# Fitting a minibinder to a single-stranded DNA-binding protein

Our target is a single-stranded DNA-binding protein from Chloroflexota, possibly one domain of it: MLLAGQQISIGLIKQMSAKRAGGFNTMGTIISINITGFVGSDPQVRTVQTNNGDKQVASFSVAVNRTNGGGQKQTLWVRVNCWGNLAKVAEQYVKRGSLIQATTEWLRPSAWVDQSGSPQASIDIDANRLILLDRTDKDQDNGDSEQTSEEEQIPF

Our starting point is this 64-residue minibinder: MEIYLMHNGKLVYFEQDEDGNFIAYEGTAEDPEDFDLSSAKKKKYTIVEFVLILKKFFDEIKKQ

The predicted pose of the binder on its target:
Amino acid sequence: MLLAGQQISIGLIKQMSAKRAGGFNTMGTIISINITGFVGSDPQVRTVQTNNGDKQVASFSVAVNRTNGGGQKQTLWVRVNCWGNLAKVAEQYVKRGSLIQATTEWLRPSAWVDQSGSPQASIDIDANRLILLDRTDKDQDNGDSEQTSEEEQIPF
Amino acid sequence: MEIYLMHNGKLVYFEQDEDGNFIAYEGTAEDPEDFDLSSAKKKKYTIVEFVLILKKFFDEIKKQ
């Protein structure tokens, strides 16, 4: 069912560019960022107190560009921060090993050289949307049940 | 990971190949619909090179 890692193709770029003119299109600047990958650990959830009251944030890391032994020898870790209602979704549905897609309009890249002289890099984002690409356990039931109006929609 | 960036007529699209390398497609276009990825120049980047290019791009947007 799911084509998360390959949903963006050359043909789809044309279609996606035409449809993303909304909040991203400010005077000739377009920023469209989709991050897909496997979650490295359960989300850490915390409450941040602000002058305007408490805000919930859920944070987890997503592995992108995992090492396959032939090309890249290093994983790019992207820290995904989910605020407010999205934090509740992440807390409830995101687990270590989940396959997710997150969208954002901005990223905070970092690069440095570690103690052994090896170059390192990471990316930090605040997610606008979070899509759970491996959620299929809700559409399964035990055999022929009675007729109840349970319209658990696929696909997704 | 897929990233599509356009600023000041310069356009860059990033995707990953099957081995996880970052492939950049670079060009110019007045309209994103006119950007032809099949004819764009392709460049491969390491993870650190890719992240540094992103940092430079976003730093440039901030300077406006």
């Amino acid at each position: 069912m799911l084509l998360a890692g390959q949903q963006i193709s050359i043909g789809l770029i044309k279609q996606m560019s035409a449809k993303r003119a909304g909040g991203f299109n400010t005077m000739g600047t377009i920023i469209s960022i989709n991050i897909t990958g496997f979650v490295g650990s359960d989300p850490q959830v915390r409450t941040v107190q602000t002058n305007n009251g408490d805000k919930q944030v859920a944070s987890f890391s997503v592995a992108v560009n995992r090492t396959n032994g032939g090309g890249q020898k290093q994983t790019l870790w992207v820290r995904v921060n989910c605020w407010g209602n999205l934090a509740k979704v992440a807390e409830q549905y995101v687990k270590r090993g989940s396959l997710i897609q997150a969208t954002t309009e901005w990223l905070r890249p970092s690069a440095w050289v570690d103690q052994s002289g090896s170059p390192q890099a990471s990316i930090d984002i605040d997610a606008n949307r979070l899509i759970l690409l491996d959620r299929t356990d809700k559409d399964q039931d035990n055999g022929d049940s009675e007729q109840t109006s349970e319209e658990e929609q696929i696909p997704f | 990971m897929e990233i599509y960036l356009m600023h000041n007529g310069k356009l860059v699209y990033f995707e990953q190949d099957e081995d996880g390398n970052f492939i950049a497609y670079e060009g110019t276009a007045e309209d994103p619909e006119d950007f032809d990825l099949s004819s764009a120049k392709k460049k491969k980047y390491t993870i650190v090179e890719f992240v540094l290019i992103l940092k430079k791009f976003f730093d440039e947007i901030k300077k406006q």

The site is mostly strands. The binder's first strand pairs with the target's I30 to N34, while its helix lies across the target's I31, L76, W106, L107, P109 and A121. Every structure and binding effect we discuss is computed, not measured. We compare each variant with the best design so far, which we call the template.

## 1. E33D

For E33D, the predicted effect on binding is neutral. In a binder loop, E33 only grazes the target's K14 and S17. The shorter aspartate rests against K14 and forms a salt bridge with it, while the binder's E2 loses the target's I8. An exposed charge pair may gain little over contact with water. The template stays.

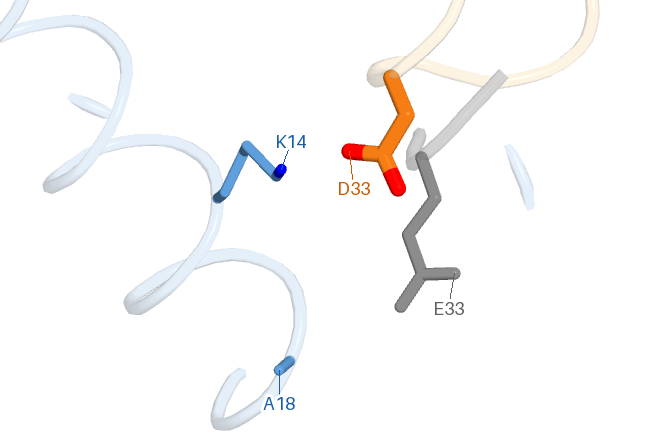
E33D beside the target's K14 and A18, with the old side chain gray, the new one orange and target residues blue. The close-ups each come from a single predicted structure, whose polar contacts are dashed; the description keeps to bonds found in a majority of the models.

## 2. M1Y and L52F

Together, M1Y and L52F are predicted to leave the binder holding the target far less tightly. In the template, the terminal M1 touches the target's I35 and L76, and L52 in the helix touches its A111. The variant has no reliable pose, so we cannot tell whether either bulky ring is a poor fit. We keep neither.

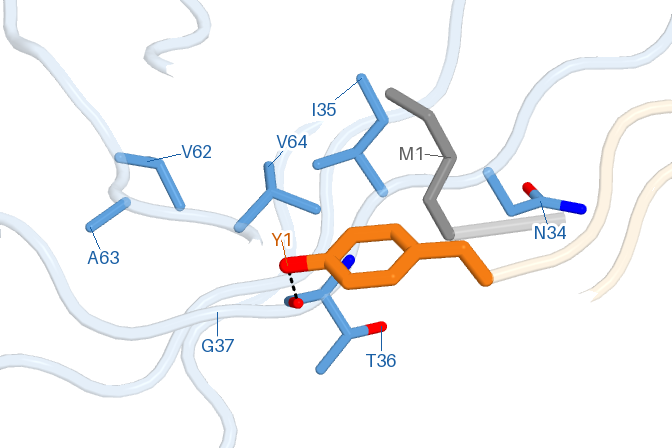
M1Y with the target's N34 to G37 and V62 to V64.

## 3. E2L and F58W

As a result of E2L and F58W, predicted affinity decreases. On the first strand, leucine keeps the backbone hydrogen bond to the target's N34 but loses its I8. In the helix, tryptophan keeps phenylalanine's partners, the target's I31, W106 and L107, and adds E105. The binder's I61 loses the target's W106, so the larger ring may crowd its neighbor, although E2L could also be responsible. Both are dropped.

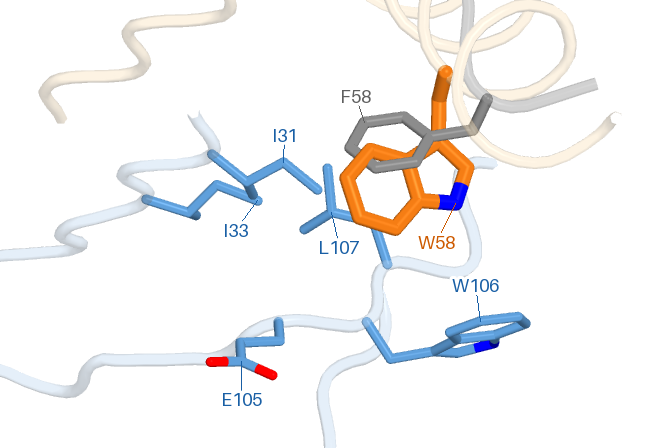
F58W among the target's I31, I33, E105, W106 and L107.

## 4. N21A and I47F

The computed effect of N21A with I47F is unfavorable. On the third strand, alanine gives up a marginal contact with the target's Q72. In the helix, phenylalanine keeps the target's L76 but trades Q74 and T75 for A121. The binder's V48 and F50 also lose contacts, suggesting that the ring disturbs packing nearby. The template is unchanged.

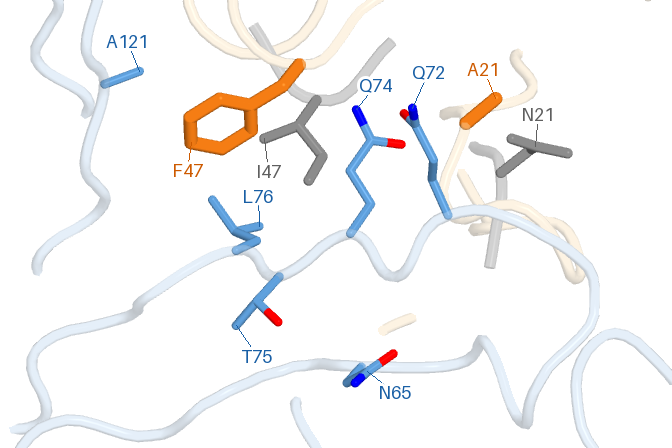
I47F and N21A with the target's N65, Q72, Q74, T75, L76 and A121.

## 5. G20T and V51Y

G20T and V51Y are expected to leave the binder less tightly bound. Position 20, on the third strand, merely brushes the target before and after. In the helix, V51 sits against the target's P109, A121 and I123. Tyrosine loses I123 but hydrogen-bonds to the backbone of S110 and A111, while the binder's I47 and V48 lose contacts. The new bonds may not repay the altered packing, or losing glycine's flexibility may be costly. We set both aside.

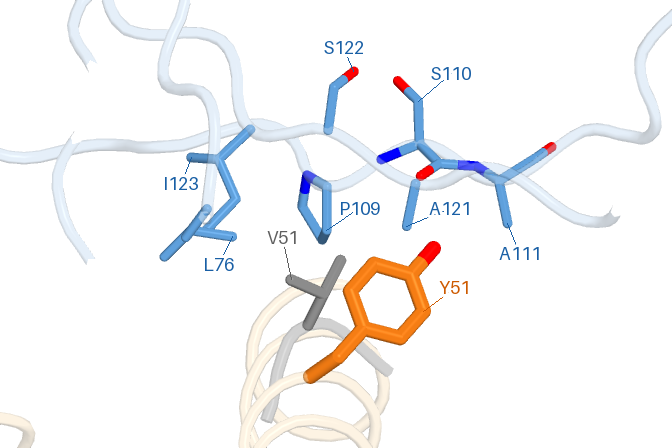
V51Y with the target's L76, P109 to A111 and A121 to I123.

## 6. Y13I and F58H

With Y13I and F58H, modelled affinity decreases. Y13, on the binder's second strand, lies against the target's I8, and F58 against its I31, W106 and L107. Histidine is smaller and more polar than phenylalanine and may suit that greasy patch poorly, but without a dependable pose we cannot assign blame. Neither is retained.

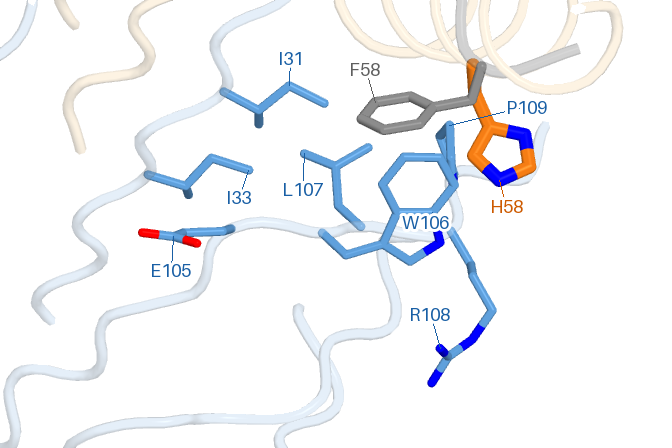
F58H near the target's I31, I33 and E105 to P109.

## 7. I47T and I61V

For I47T with I61V, the predicted effect is favorable. Threonine still touches the target's Q74 and L76, and now hydrogen-bonds to N65 and the backbone of Q74. A small hydroxyl-bearing residue plausibly suits this partly polar spot. Farther along the helix, V61 keeps the target's W106 and exchanges I31 for T29, while the binder's F57 picks up I31. We cannot divide the credit, and both replacements enter the template.

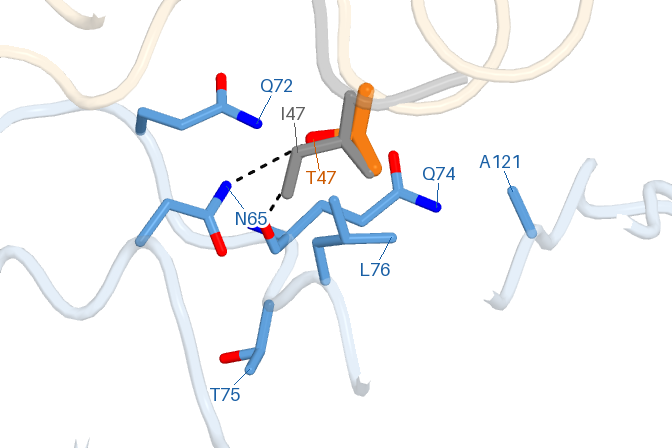
I47T with the target's N65, Q72, Q74, T75, L76 and A121.

## 8. V51L and F58I

V51L and F58I are predicted to leave the binder much less tightly bound. Leucine gains the target's L76 but loses P109, and isoleucine no longer reaches its I31. The binder's T47 loses its bond to the target's Q74 backbone, and V48 loses the target's P119 and Q120. Both replacements are hydrophobic, so shape seems to matter along this helix. We discard the pair.

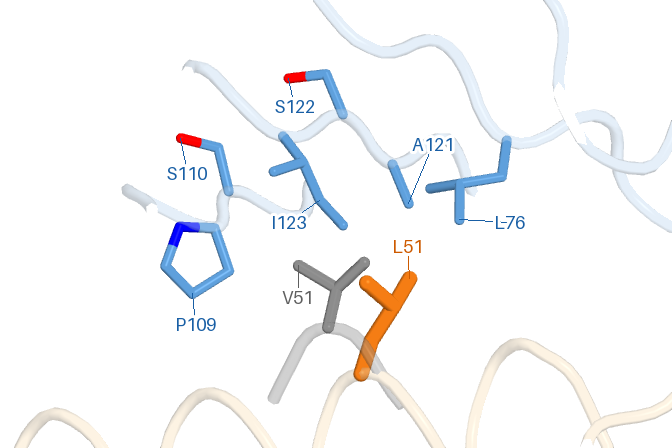
V51L among the target's L76, P109, S110 and A121 to I123.

## 9. L5V and Q64M

As a result of L5V and Q64M, computed affinity falls. L5, on the first strand, packs against the target's I31, which the shorter valine scarcely reaches. At the binder's tail, methionine loses a faint contact with the target's T29. The pose shifts, and the binder's P32 and V61 lose contacts too. Position 5 may need leucine's reach, though it is not tested alone. The template stands.

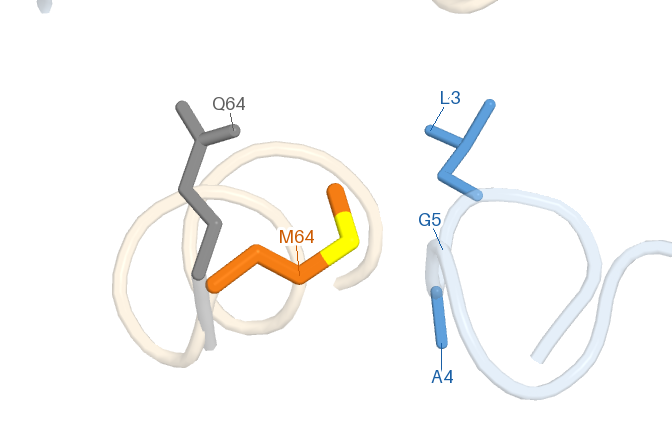
Q64M near the target's L3, A4 and G5, with the template overlaid on the variant's pose.

## 10. V61T

The modelled effect of V61T is unfavorable. Threonine is about valine's size, with a hydroxyl in place of a methyl. It keeps the target's W106, loses T29 and shows no new hydrogen bond. We can infer that this end of the helix prefers a nonpolar side chain, and valine stays.

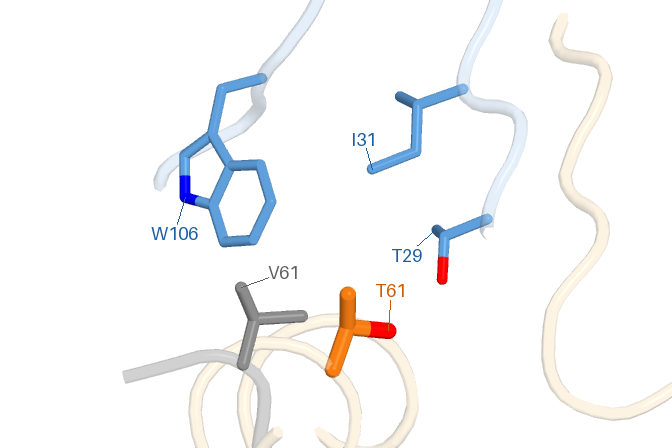
V61T beside the target's T29, I31 and W106.

## 11. Q16I

Q16I is predicted to leave the binder holding the target more tightly. On the second strand, glutamine hardly meets the target's V64 and N65, whereas isoleucine packs against both. The binder's F22 also gains the target's V64, and its V51 gains the target's L76. Isoleucine favors strands and probably completes a small hydrophobic cluster here. It joins the template.

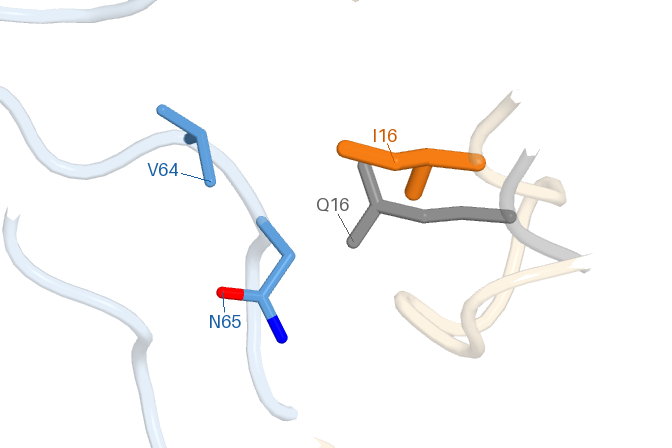
Q16I beside the target's V64 and N65.

## 12. M6L and P32R

As a result of M6L and P32R, predicted affinity increases. On the first strand, leucine preserves methionine's packing and backbone hydrogen bond with the target's I30. In the loop, proline touches that same I30, but arginine finds no lasting partner. The pose shifts, and these contacts do not explain the gain. We carry both forward.

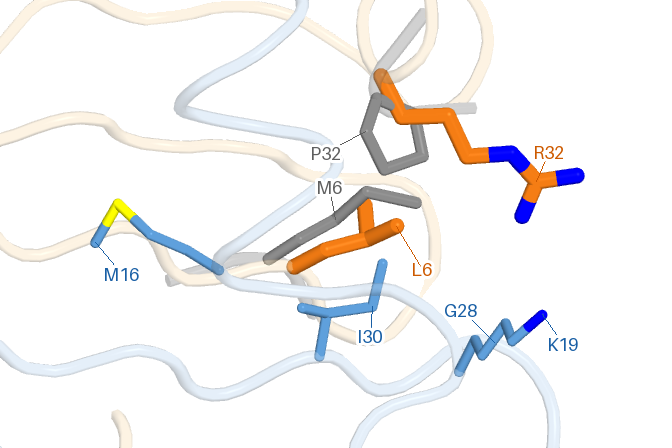
M6L and P32R with the target's M16, K19, G28 and I30.

## 13. Y4H and E30N

For Y4H with E30N, the computed effect is unfavorable. On the first strand, histidine keeps the backbone hydrogen bond to the target's S32 but loses tyrosine's packing on its I30. The binder's loop position 30 has no stable contact either way. The lost packing is a plausible cause, though not an isolated one. We keep the template.

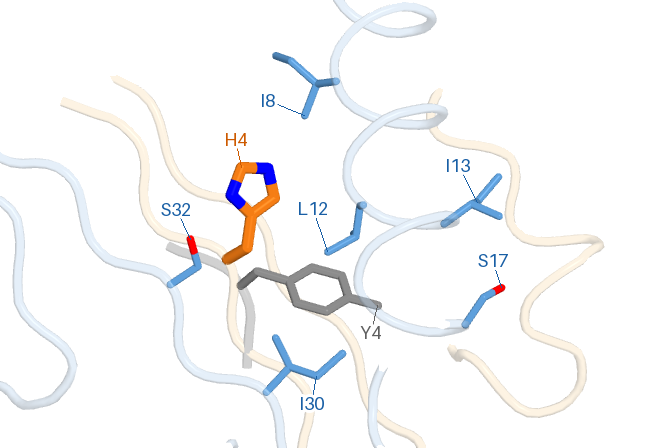
Y4H with the target's I8, L12, I13, S17, I30 and S32.

## 14. N8G and E30N

N8G and E30N are expected to leave the binder less tightly bound. Both sit in loops. Position 8 skims the target's G28 before and after, and N30 now skims it too. The pose moves, and the binder's Y4 loses the target's I30. Glycine may loosen the loop after the first strand, but that is conjecture. Neither is adopted.

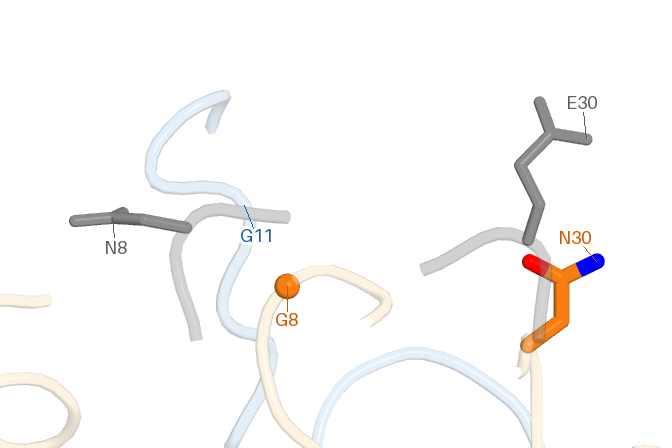
E30N and N8G with the target's G11.

## 15. H7L and E30N

With H7L and E30N, modelled affinity drops sharply. H7, on the first strand, hydrogen-bonds to the target's T29. Leucine's side chain cannot, and it rests on the target's M16 instead, while N30 makes no lasting contact. The pose shifts and the pairing rearranges: the binder's L6 loses its backbone bond to the target's I30, and Y4 gains one to the target's I31. H7 may help keep the strands aligned. Both replacements are dropped.

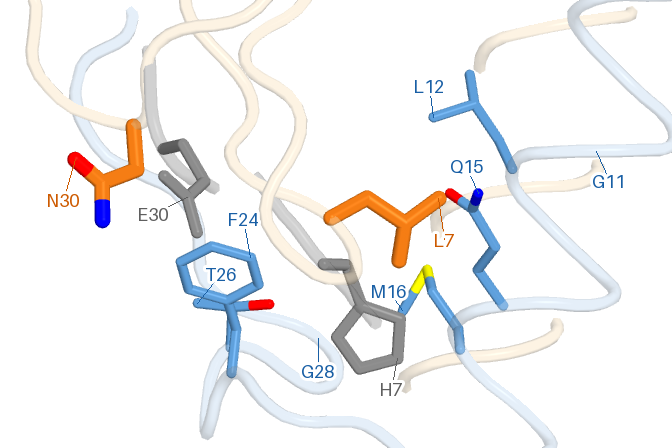
H7L and E30N near the target's M16, F24, T26 and G28, with the template overlaid on the variant's pose.

## 16. E30N and F58M

The predicted effect of E30N with F58M is strongly unfavorable. N30 again has no steady partner. Methionine keeps phenylalanine's contacts with the target's I31, W106 and L107 and adds P109. Yet the pose moves, and the binder's F22 and V51 lose the target's V64 and L76, respectively. A flexible chain may brace the helix less well than a ring. The template remains.

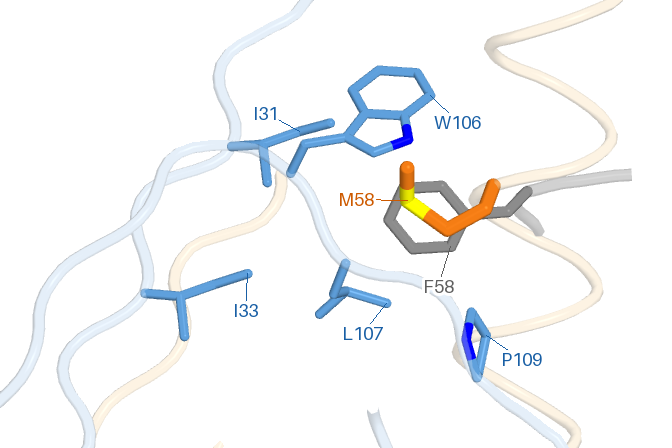
F58M among the target's I31, I33, W106, L107 and P109.

## 17. F58M

F58M alone is predicted to leave the binder far less tightly bound, so the loss does not require E30N. Methionine again adds the target's P109 to the old contacts, and the binder's F22 again loses the target's V64. Tryptophan, histidine and isoleucine also appear here in variants predicted to bind less well, which suggests that this patch fits phenylalanine's particular size and flat, nonpolar shape. F58 stays.

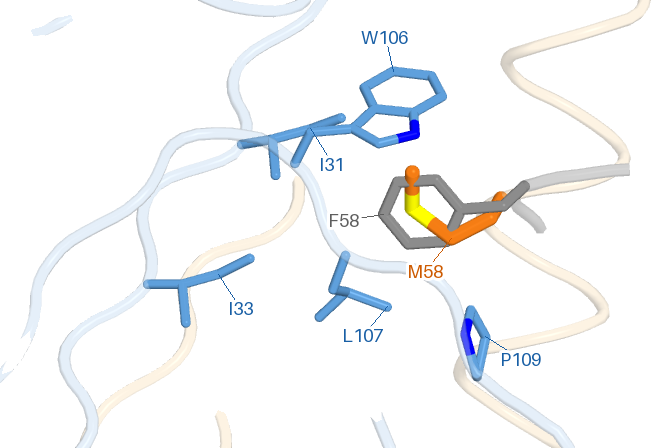
F58M with the target's I31, I33, W106, L107 and P109.

## 18. E30N and K44I

As a result of E30N and K44I, computed affinity decreases greatly. Neither the loop position nor position 44, on the fourth strand, holds a target contact before or after. Elsewhere, the binder's Y4 loses the target's I30, and F22 loses the target's V64. Direct contacts offer no explanation, although removing two charges might affect the binder's own fold. We keep neither.

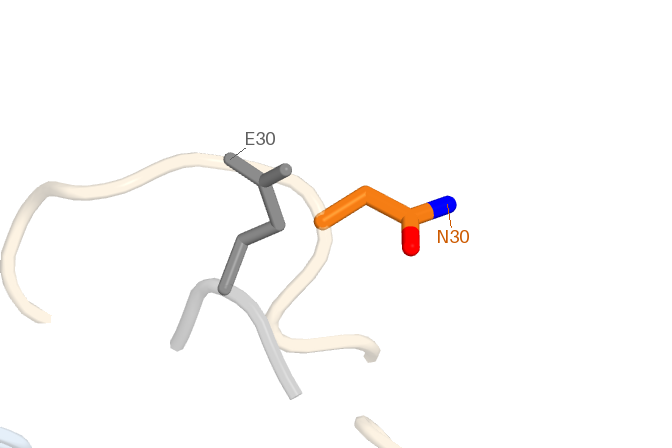
E30N, with no target residue close enough to be drawn.

## What this target wants

The best design overall is variant 12, carrying M6L, Q16I, P32R, I47T and I61V: MEIYLLHNGKLVYFEIDEDGNFIAYEGTAEDREDFDLSSAKKKKYTTVEFVLILKKFFDEVKKQ

Its interface is modelled with confidence, and it is predicted to bind far better than the start.

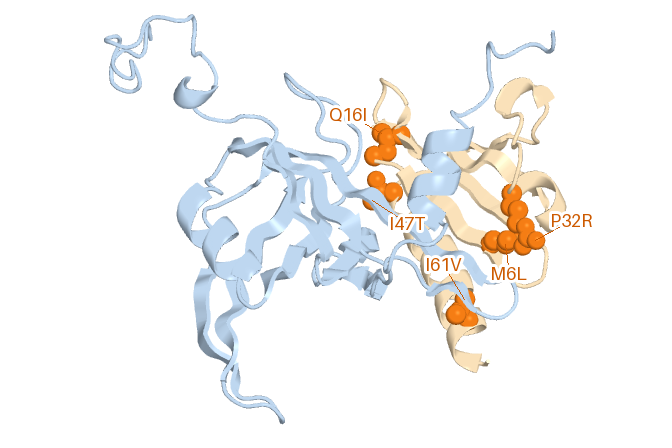
The final complex, with the target pale blue, the binder pale orange and side chains that differ from the start as orange spheres.

The predictions favor a first strand paired with the target's I30 to N34. On the binder, that means Y4 and L6 against the target's I30, L5 reaching its I31, and a hydrogen-bonding H7 at its T29.

Along the binder's helix, they favor a small polar T47 by the target's N65 and Q74, a compact V51 among its L76, P109, A121 and I123, and phenylalanine at 58 against its I31, W106 and L107. Single replacements give the clearest support for F58, for a nonpolar V61 beside the target's W106, and for a branched, hydrophobic I16 against its V64 and N65. The other preferences rest on paired replacements.

The predictions argue against larger side chains at binder positions 47 and 51, a hydroxyl at 61, and the replacements tried at 58. E30N appears only in variants predicted to bind less well, though it is never tested alone. An added contact is not enough by itself: the predictions tend to favor side chains that fit while leaving their neighbors' packing in place.